Target, a NusG-like N-terminal domain-containing protein from Eubacteriales: MSMYALQVIGGQEVEIMQKLRRKGVDARCPQECRMIRRGGSWQEQLYTLFPSYLFVSTPDVYRVYYAVRNEEGVLHWLGASKGTPEPLSEREEANILWLAGDGPMPPSEAELREDGTLDFTSGPLAHLKELLEKVNRHDRRATVKVPIGGEDKTITLSYRLNGKQEPANTAAAGTPRSGKAADIF

Starting minibinder, 92 residues: MEEIDAEELSKDELEAAAFVTKKAVKDDLKGNPKRFLEYEVGNDLHIVDRETGKVYVFDENGYPKRLRKATPEDLEKAKEYLKKPGKFVVVR

Backbone model:
């Protein structure tokens, strides 16, 4: 059993995943669920973490290659330019399995410490902390570089600060520092 | 024409079908489809192995259905593949 990355037309990841699953192909599309305010009401929105990619688990990629080859919106397998679809490494696969979970993930949780540093306490940004690239505190977003097939894919993850997803205007307290948060990245 | 359904395929024939699939994928990805010619009839994939003169028939999910001897008609159906490797040739 190995995991492979399959490139698909962007915006069609979930639709194509469902088609593949009806053919008995174990395809995954990692997603984050966010609450977005729209027109004065809150709406649940799903965000695809890896646009244009599905992740396929199979003991036999050569069987799957032909099962999906003519499916509309399926483009190519990662690593195919080297003469065969290439499996993800064990670490890459473990990250995808964790991110896909058993459904869309909620945003990560973060805390602003007294010294002004940001600490991710739960969720994907806590799990992928060593891969953190950038934080946008205004938008409550952070980017991580996730290796897939030996190449970094930049994904954007959201977080809630002290249980709030939308940005808040927070002044730093002028108190002595408590224990250290990882100021990492 | 003599055909062998998947239920009647021997262990050696099933292994041969799996080997053919693997080799055909690798040749397709390299852009060198000289040995294995591919075409579809309905939802079934046909792979003609020109070295052995056999046709391997697979269902739409890639499982082997039949193994049979290739005919001149099979080669005729598959010749569009030589013009457009990387896509199945749909016949019918």
């Amino acid at each position: 059993m190995s995991m492979y990355a399959l490139q698909v037309i962007g915006g069609q990841e979930v639709e194509i995943m469902q088609k593949l699953r009806r053919k008995g192909v174990d395809a995954r599309c990692p997603q984050e669920c966010r609450m977005i305010r729209r027109g004065g009401s809150w709406q649940e929105q799903l965000y695809t973490l890896f646009p244009s990619y599905l992740f396929v688990s199979t003991p036999d990629v050569y069987r799957v290659y032909y099962a999906v080859r003519n499916e509309e919106g399926v483009l190519h397998w990662l690593g195919a330019s080297k003469g065969t679809p290439e499996p993800l490494s064990e670490r890459e696969e473990a990250n995808i399995l964790w991110l896909a979970g058993d459904g869309p993930m909620p945003p990560s949780e973060a805390e602003l410490r007294e010294d002004g540093t940001l600490d991710f306490t739960s969720g994907p940004l806590a799990h992928l902390k060593e891969l953190l690239e950038k934080v946008n505190r205004h938008d409550r977003r952070a980017t991580v570089k996730v290796p897939i097939g030996g190449e970094d894919k930049t994904i954007t993850l959201s977080y809630r600060l002290n249980g709030k997803q939308e940005p808040a205007n927070t002044a730093a307290a002028g108190t002595p520092r408590s224990g250290k948060a990882a100021d990492i990245f | 024409m003599e055909e062998i359904d998947a239920e009647e395929l021997s262990k050696d024939e099933l292994e041969a079908a799996a080997f053919v699939t693997k080799k055909a994928v690798k040749d397709d990805l390299k852009g060198n489809p000289k040995r294995f010619l591919e075409y579809e009839v309905g939802n079934d994939l046909h792979i003609v192995d020109r070295e052995t003169g056999k046709v391997y028939v697979f269902d739409e999910n890639g499982y082997p259905k039949r193994l049979r001897k290739a005919t001149p008609e099979d080669l005729e159906k598959a010749k569009e593949y030589l013009k457009k490797p990387g896509k199945f040739v749909v016949v019918r």

The target site comprises a helical face bearing Y62, R63, Y65 and Y66, a loop with R69 and N70, a strand from L75 to L78, and a loop from G79 to E86. All structures are predicted, and each outcome comes from comparing computed interfaces, not from measurement. Below, residues belong to the binder unless assigned to the target. The baseline is the best design so far, initially the starting sequence, which has no reliable placement on the target.

Candidate 1 is D28I+E38A+N61D, at positions whose contacts cannot yet be assigned. It ranks lower than the start. Its placement is also uncertain, so contacts offer no explanation.

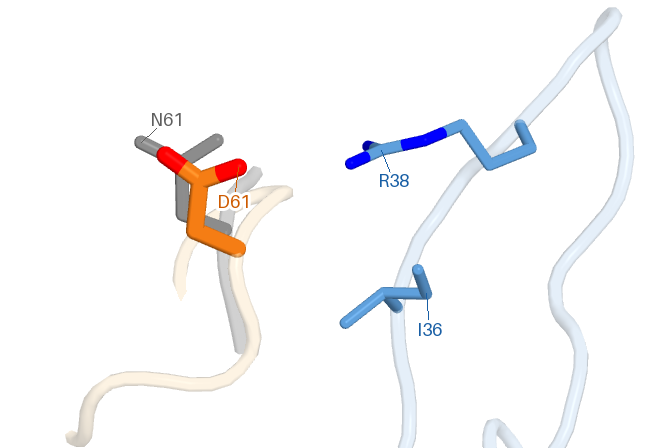
N61D near target I36 and R38, with the old binder laid onto the new pose (old side chain gray, new one orange, target residues blue). In every panel, a dashed line is a polar contact in that particular model; the text goes by what most predictions agree on, which may be fewer bonds.

Candidate 2, D28T+L29F, changes neighboring residues of the first helix, again without assignable contacts. It is a far better predicted binder and becomes the baseline. In the now well-defined complex, F29 rests against target Y65, A80, G83, T84 and P85, while T28 only grazes target Y65. The aromatic ring plausibly anchors the binder between the target's helix and loop, although removing the charge of D28 may also contribute.

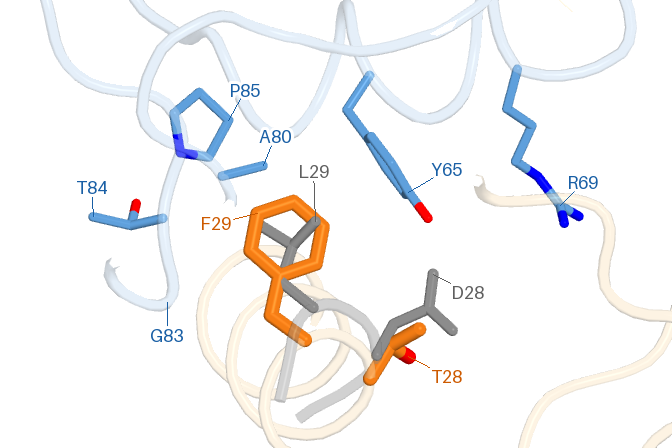
L29F and D28T with target Y65, R69, A80, G83, T84 and P85.

Candidate 3 is A24Y+E40Q+V89S. A24 brushes target Y66, E40 forms a salt bridge with target R69 and a hydrogen bond to target N70, and V89 has no consistent partner. The set is predicted to destabilize the complex severely, leaving no dependable pose. Glutamine cannot keep the salt bridge and tyrosine may crowd the helix, but neither effect is isolated.

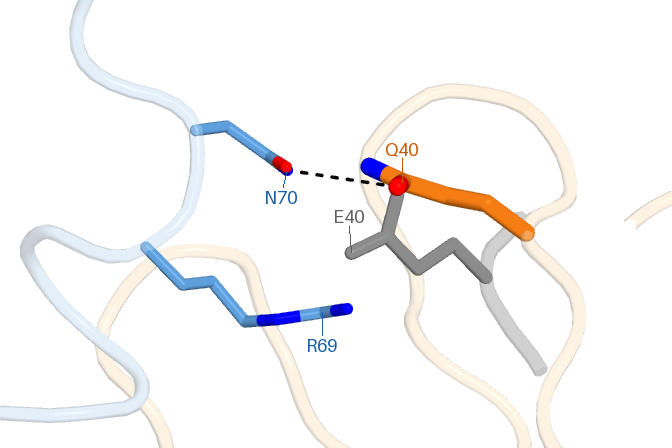
E40Q with target R69 and N70.

Candidate 4, A18R, replaces a first-helix alanine that makes no regular target contact. The mutation is predicted to be tolerated, without benefit, and is not kept. R18 forms a salt bridge with target D60, and V25 gains contact with target P85. An exposed ion pair may barely repay the cost of shedding water and ordering a long side chain.

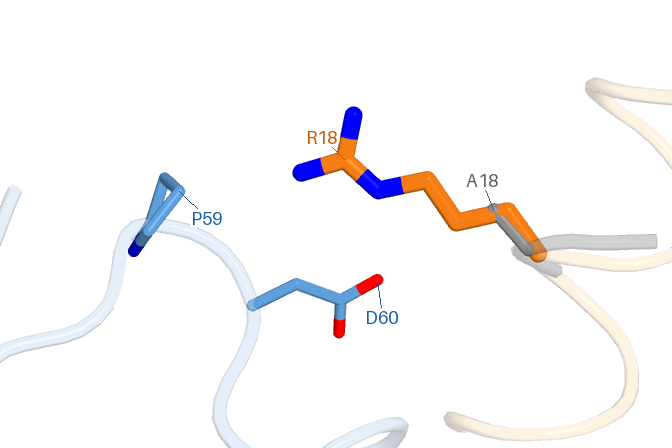
A18R with target P59 and D60.

Candidate 5 is L45V+F88M. L45, in the second strand, lies against target Y66, while F88, in the C-terminal loop, has no lasting contact. It ranks about level with the baseline, which stays. V45 still touches target Y66, and M88 settles among target Y65, R69 and V74 to W77. V89 pairs its backbone with target W77, and V90 meets target G79 and T84. The smaller V45 might offset these gains, but the contacts do not establish this.

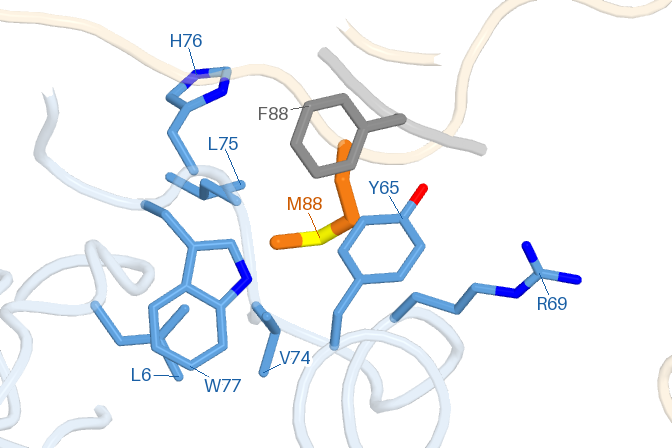
F88M with target L6, Y65, R69 and V74 to W77.

Candidate 6, Y63D, replaces a loop tyrosine that leans on target R63. It is a far poorer predicted binder and cannot be placed reliably. Although aspartate could in principle pair with arginine, the broad surface of the ring seems to matter more here than complementary charge.

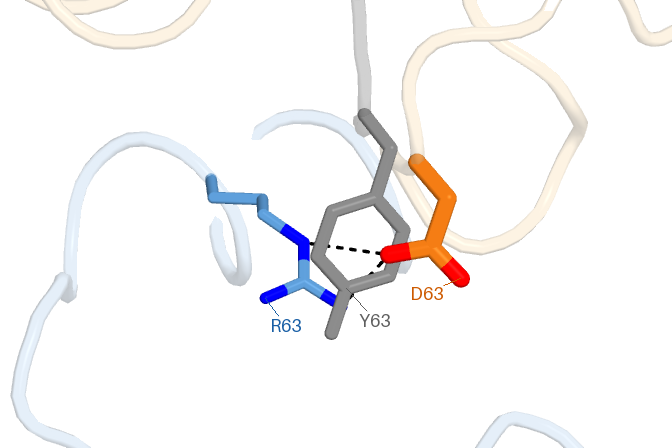
Y63D with target R63.

Candidate 7 is T21G+F29L+N61D. First-helix T21 touches target Y66, F29 spans target Y65 and the loop around target G83, and loop residue N61 contacts target K23 and makes a backbone hydrogen bond to target R63. The combination is predicted to be highly damaging, and the pose becomes uncertain. Losing the aromatic ring, loosening the helix with glycine and adding a charge could each contribute.

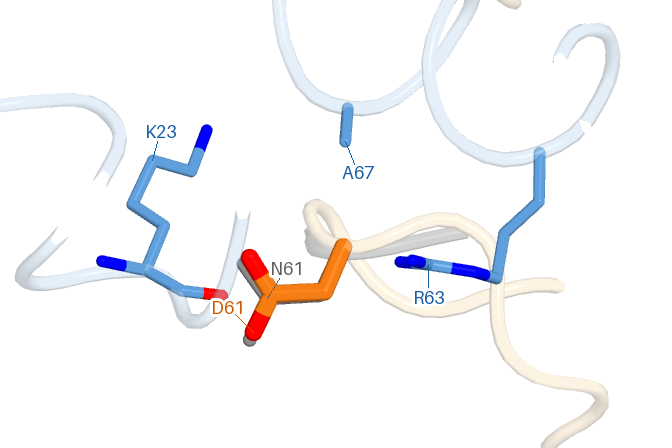
N61D with target K23, R63 and A67, the variant laid onto the earlier design's pose.

Candidate 8, T21L+N61Q+V89M, enlarges T21 beside target Y66, N61 beside target K23 and R63, and the unengaged V89. It ranks far lower, with no settled binding mode. Crowding at position 21 or 61 is a possible cause.

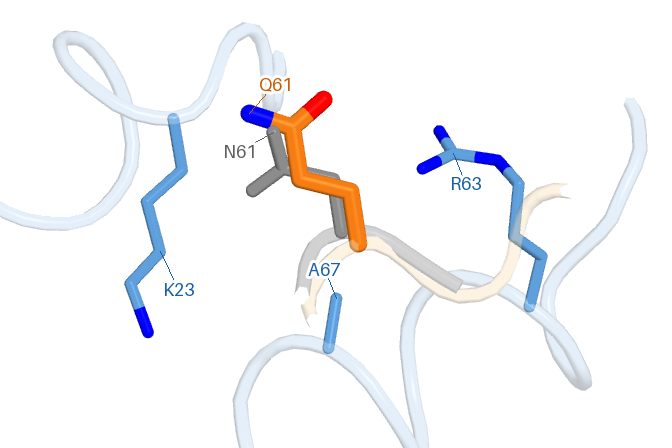
N61Q with target K23, R63 and A67.

Candidate 9 is F29L+E38L+F88M. F29 sits on target Y65 and the nearby loop, and F88 lacks a regular partner. First-strand E38 touches and hydrogen-bonds to target Y66 and forms a salt bridge with target R69. These mutations are predicted to destabilize the complex greatly, and no trustworthy pose remains. M88 apparently cannot make up for losing both the ring and the carboxylate.

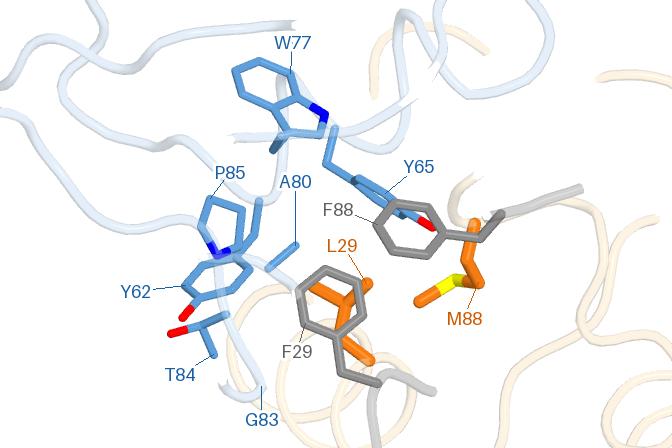
F29L and F88M with target Y62, Y65, W77, A80 and G83 to P85.

Candidate 10, K22R, exchanges a first-helix lysine lying against target Y62. The result is a poorer predicted binder. R22 keeps both the charge and the contact, so the contacts leave the decline unexplained.

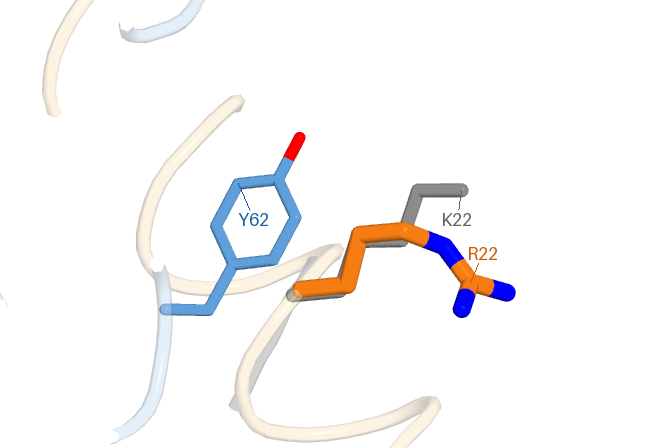
K22R with target Y62.

Candidate 11 is K26N+N61E+V91T. First-helix K26 touches target Y62, N61 meets target K23 and R63, and V91 has no persistent contact. It ranks far lower and loses its defined placement. Every candidate that replaces N61 has fared poorly, which suggests that asparagine suits this spot, though each carries other mutations too.

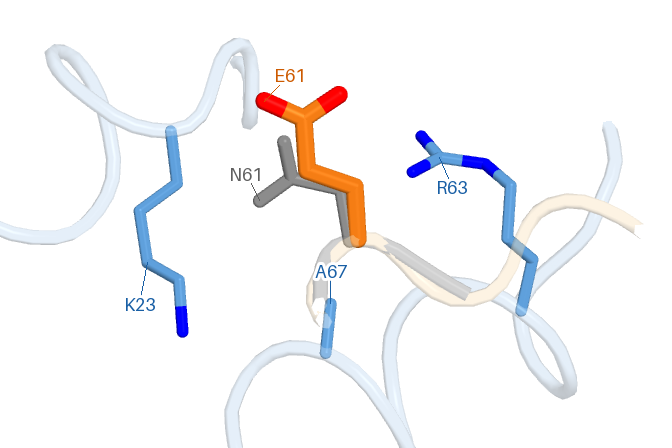
N61E with target K23, R63 and A67.

Candidate 12, D12E+G86P+F88M, alters one position in the first helix and two in the C-terminal loop, none in steady contact with the target. The set is predicted to be advantageous and is carried forward. E12 and P86 stay off the interface, while M88 nestles among target Y65, V68, R69, V74, H76 and W77. V89 pairs its backbone with target W77, V90 reaches target G79, and Y63 gains a hydrogen bond to target R63, though F29 loses target T84 and P85. Flexible methionine may fit where phenylalanine does not, with proline stiffening the loop. Since F88M brings no net gain in candidate 5, it cannot take sole credit.

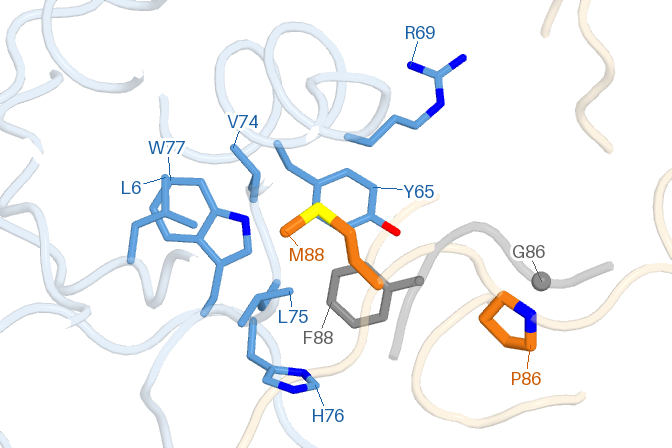
F88M and G86P with target L6, Y65, R69 and V74 to W77.

Candidate 13 is A24L+E38F+V89D. A24 skims target Y66, E38 touches and hydrogen-bonds to that same tyrosine, and V89 lies on target H76 while pairing with target W77. The change is predicted to be very damaging, with no reliable pose. Plausible causes are bulk around target Y66, the lost hydrogen bond, and aspartate's poor fit to strand geometry.

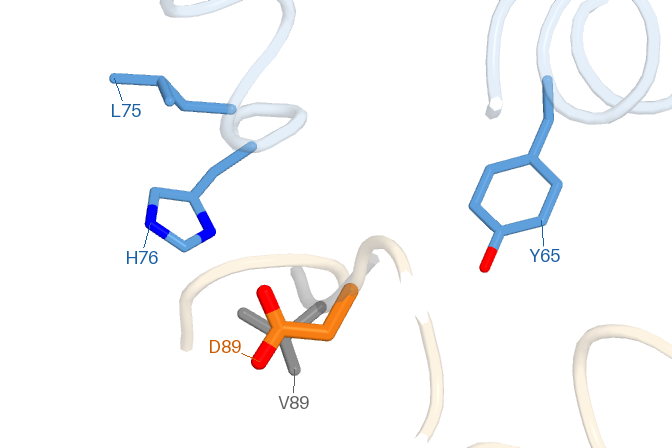
V89D with target Y65, L75 and H76.

Candidate 14 is V25A+K26E+V89T. First-helix V25 contacts target Y62, Y65 and Y66, K26 now touches target T84, and V89 lies along target H76 and W77. It ranks higher and becomes the baseline. A25 keeps those tyrosine contacts and adds a backbone hydrogen bond to target Y66. E26 touches target Y62 and T84, hydrogen-bonding to the former. T89 keeps the backbone pairing and hydrogen-bonds to target H76, and F29 regains target P85. Alanine may let the helix sit closer, while threonine offers valine's shape with a hydroxyl, but the contributions cannot be separated.

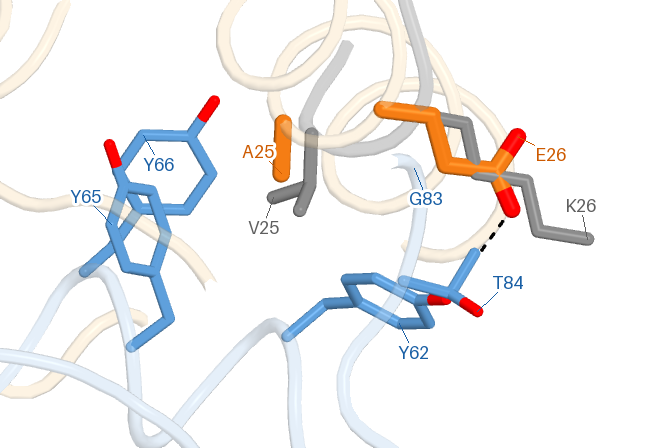
V25A and K26E with target Y62, Y65, Y66, G83 and T84.

Candidate 15, V90I, lengthens a side chain resting on target W77, T84 and P85. It is predicted to destabilize the complex and is dropped. I90 keeps those contacts and adds target G79, so the loss has no obvious cause, although the space may be too snug for isoleucine.

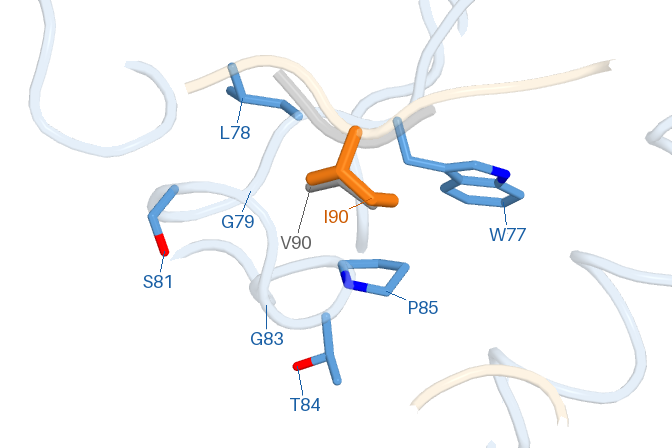
V90I with target W77, G79, T84 and P85 and their neighbors.

Candidate 16, T21A, trims a helix residue that presses on target Y66. This mutation is predicted to stabilize the complex and is retained. A21 keeps the contact and gains a backbone hydrogen bond to target Y66. Alanine probably gives the tyrosine access to the backbone while supporting the helix, a balance that glycine and leucine may lack.

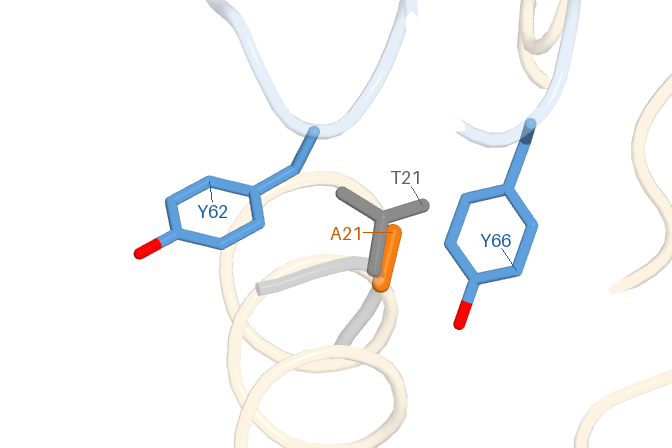
T21A with target Y62 and Y66.

The best design, D12E+T21A+V25A+K26E+D28T+L29F+G86P+F88M+V89T, is a far better predicted binder than the start: MEEIDAEELSKEELEAAAFVAKKAAEDTFKGNPKRFLEYEVGNDLHIVDRETGKVYVFDENGYPKRLRKATPEDLEKAKEYLKKPPKMTVVR

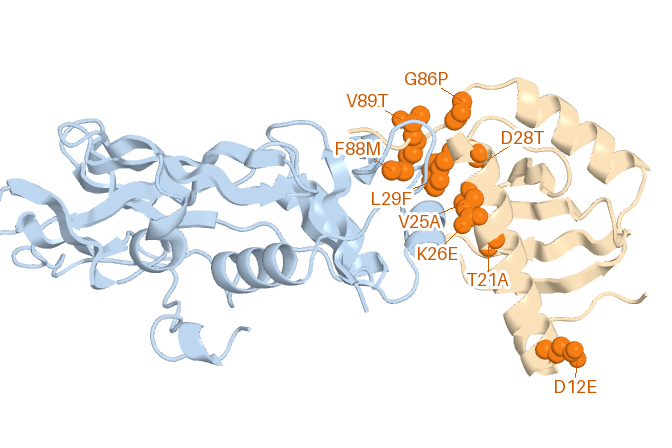
The whole final complex, with the target pale blue, the binder pale orange and side chains that differ from the start as orange spheres.

Against this target, the predictions favor a helix presenting small alanines at positions 21 and 25 to the target's tyrosines, K22 and E26 beside target Y62, and an aromatic F29 on target Y65 and P85. They also favor acidic E38 and E40 facing target R69, with N61 and aromatic Y63 at target R63. The C-terminal segment does best paired with the target's strand, with flexible, hydrophobic M88, polar T89 beside target H76, and compact V90. Single mutations support the choices at positions 21, 22, 63 and 90, while the rest are inferred from combinations. The predictions argue against Y63D, K22R and V90I and, less certainly, against replacing F29, E38, E40 or N61, adding bulk at position 24, or placing aspartate at position 89.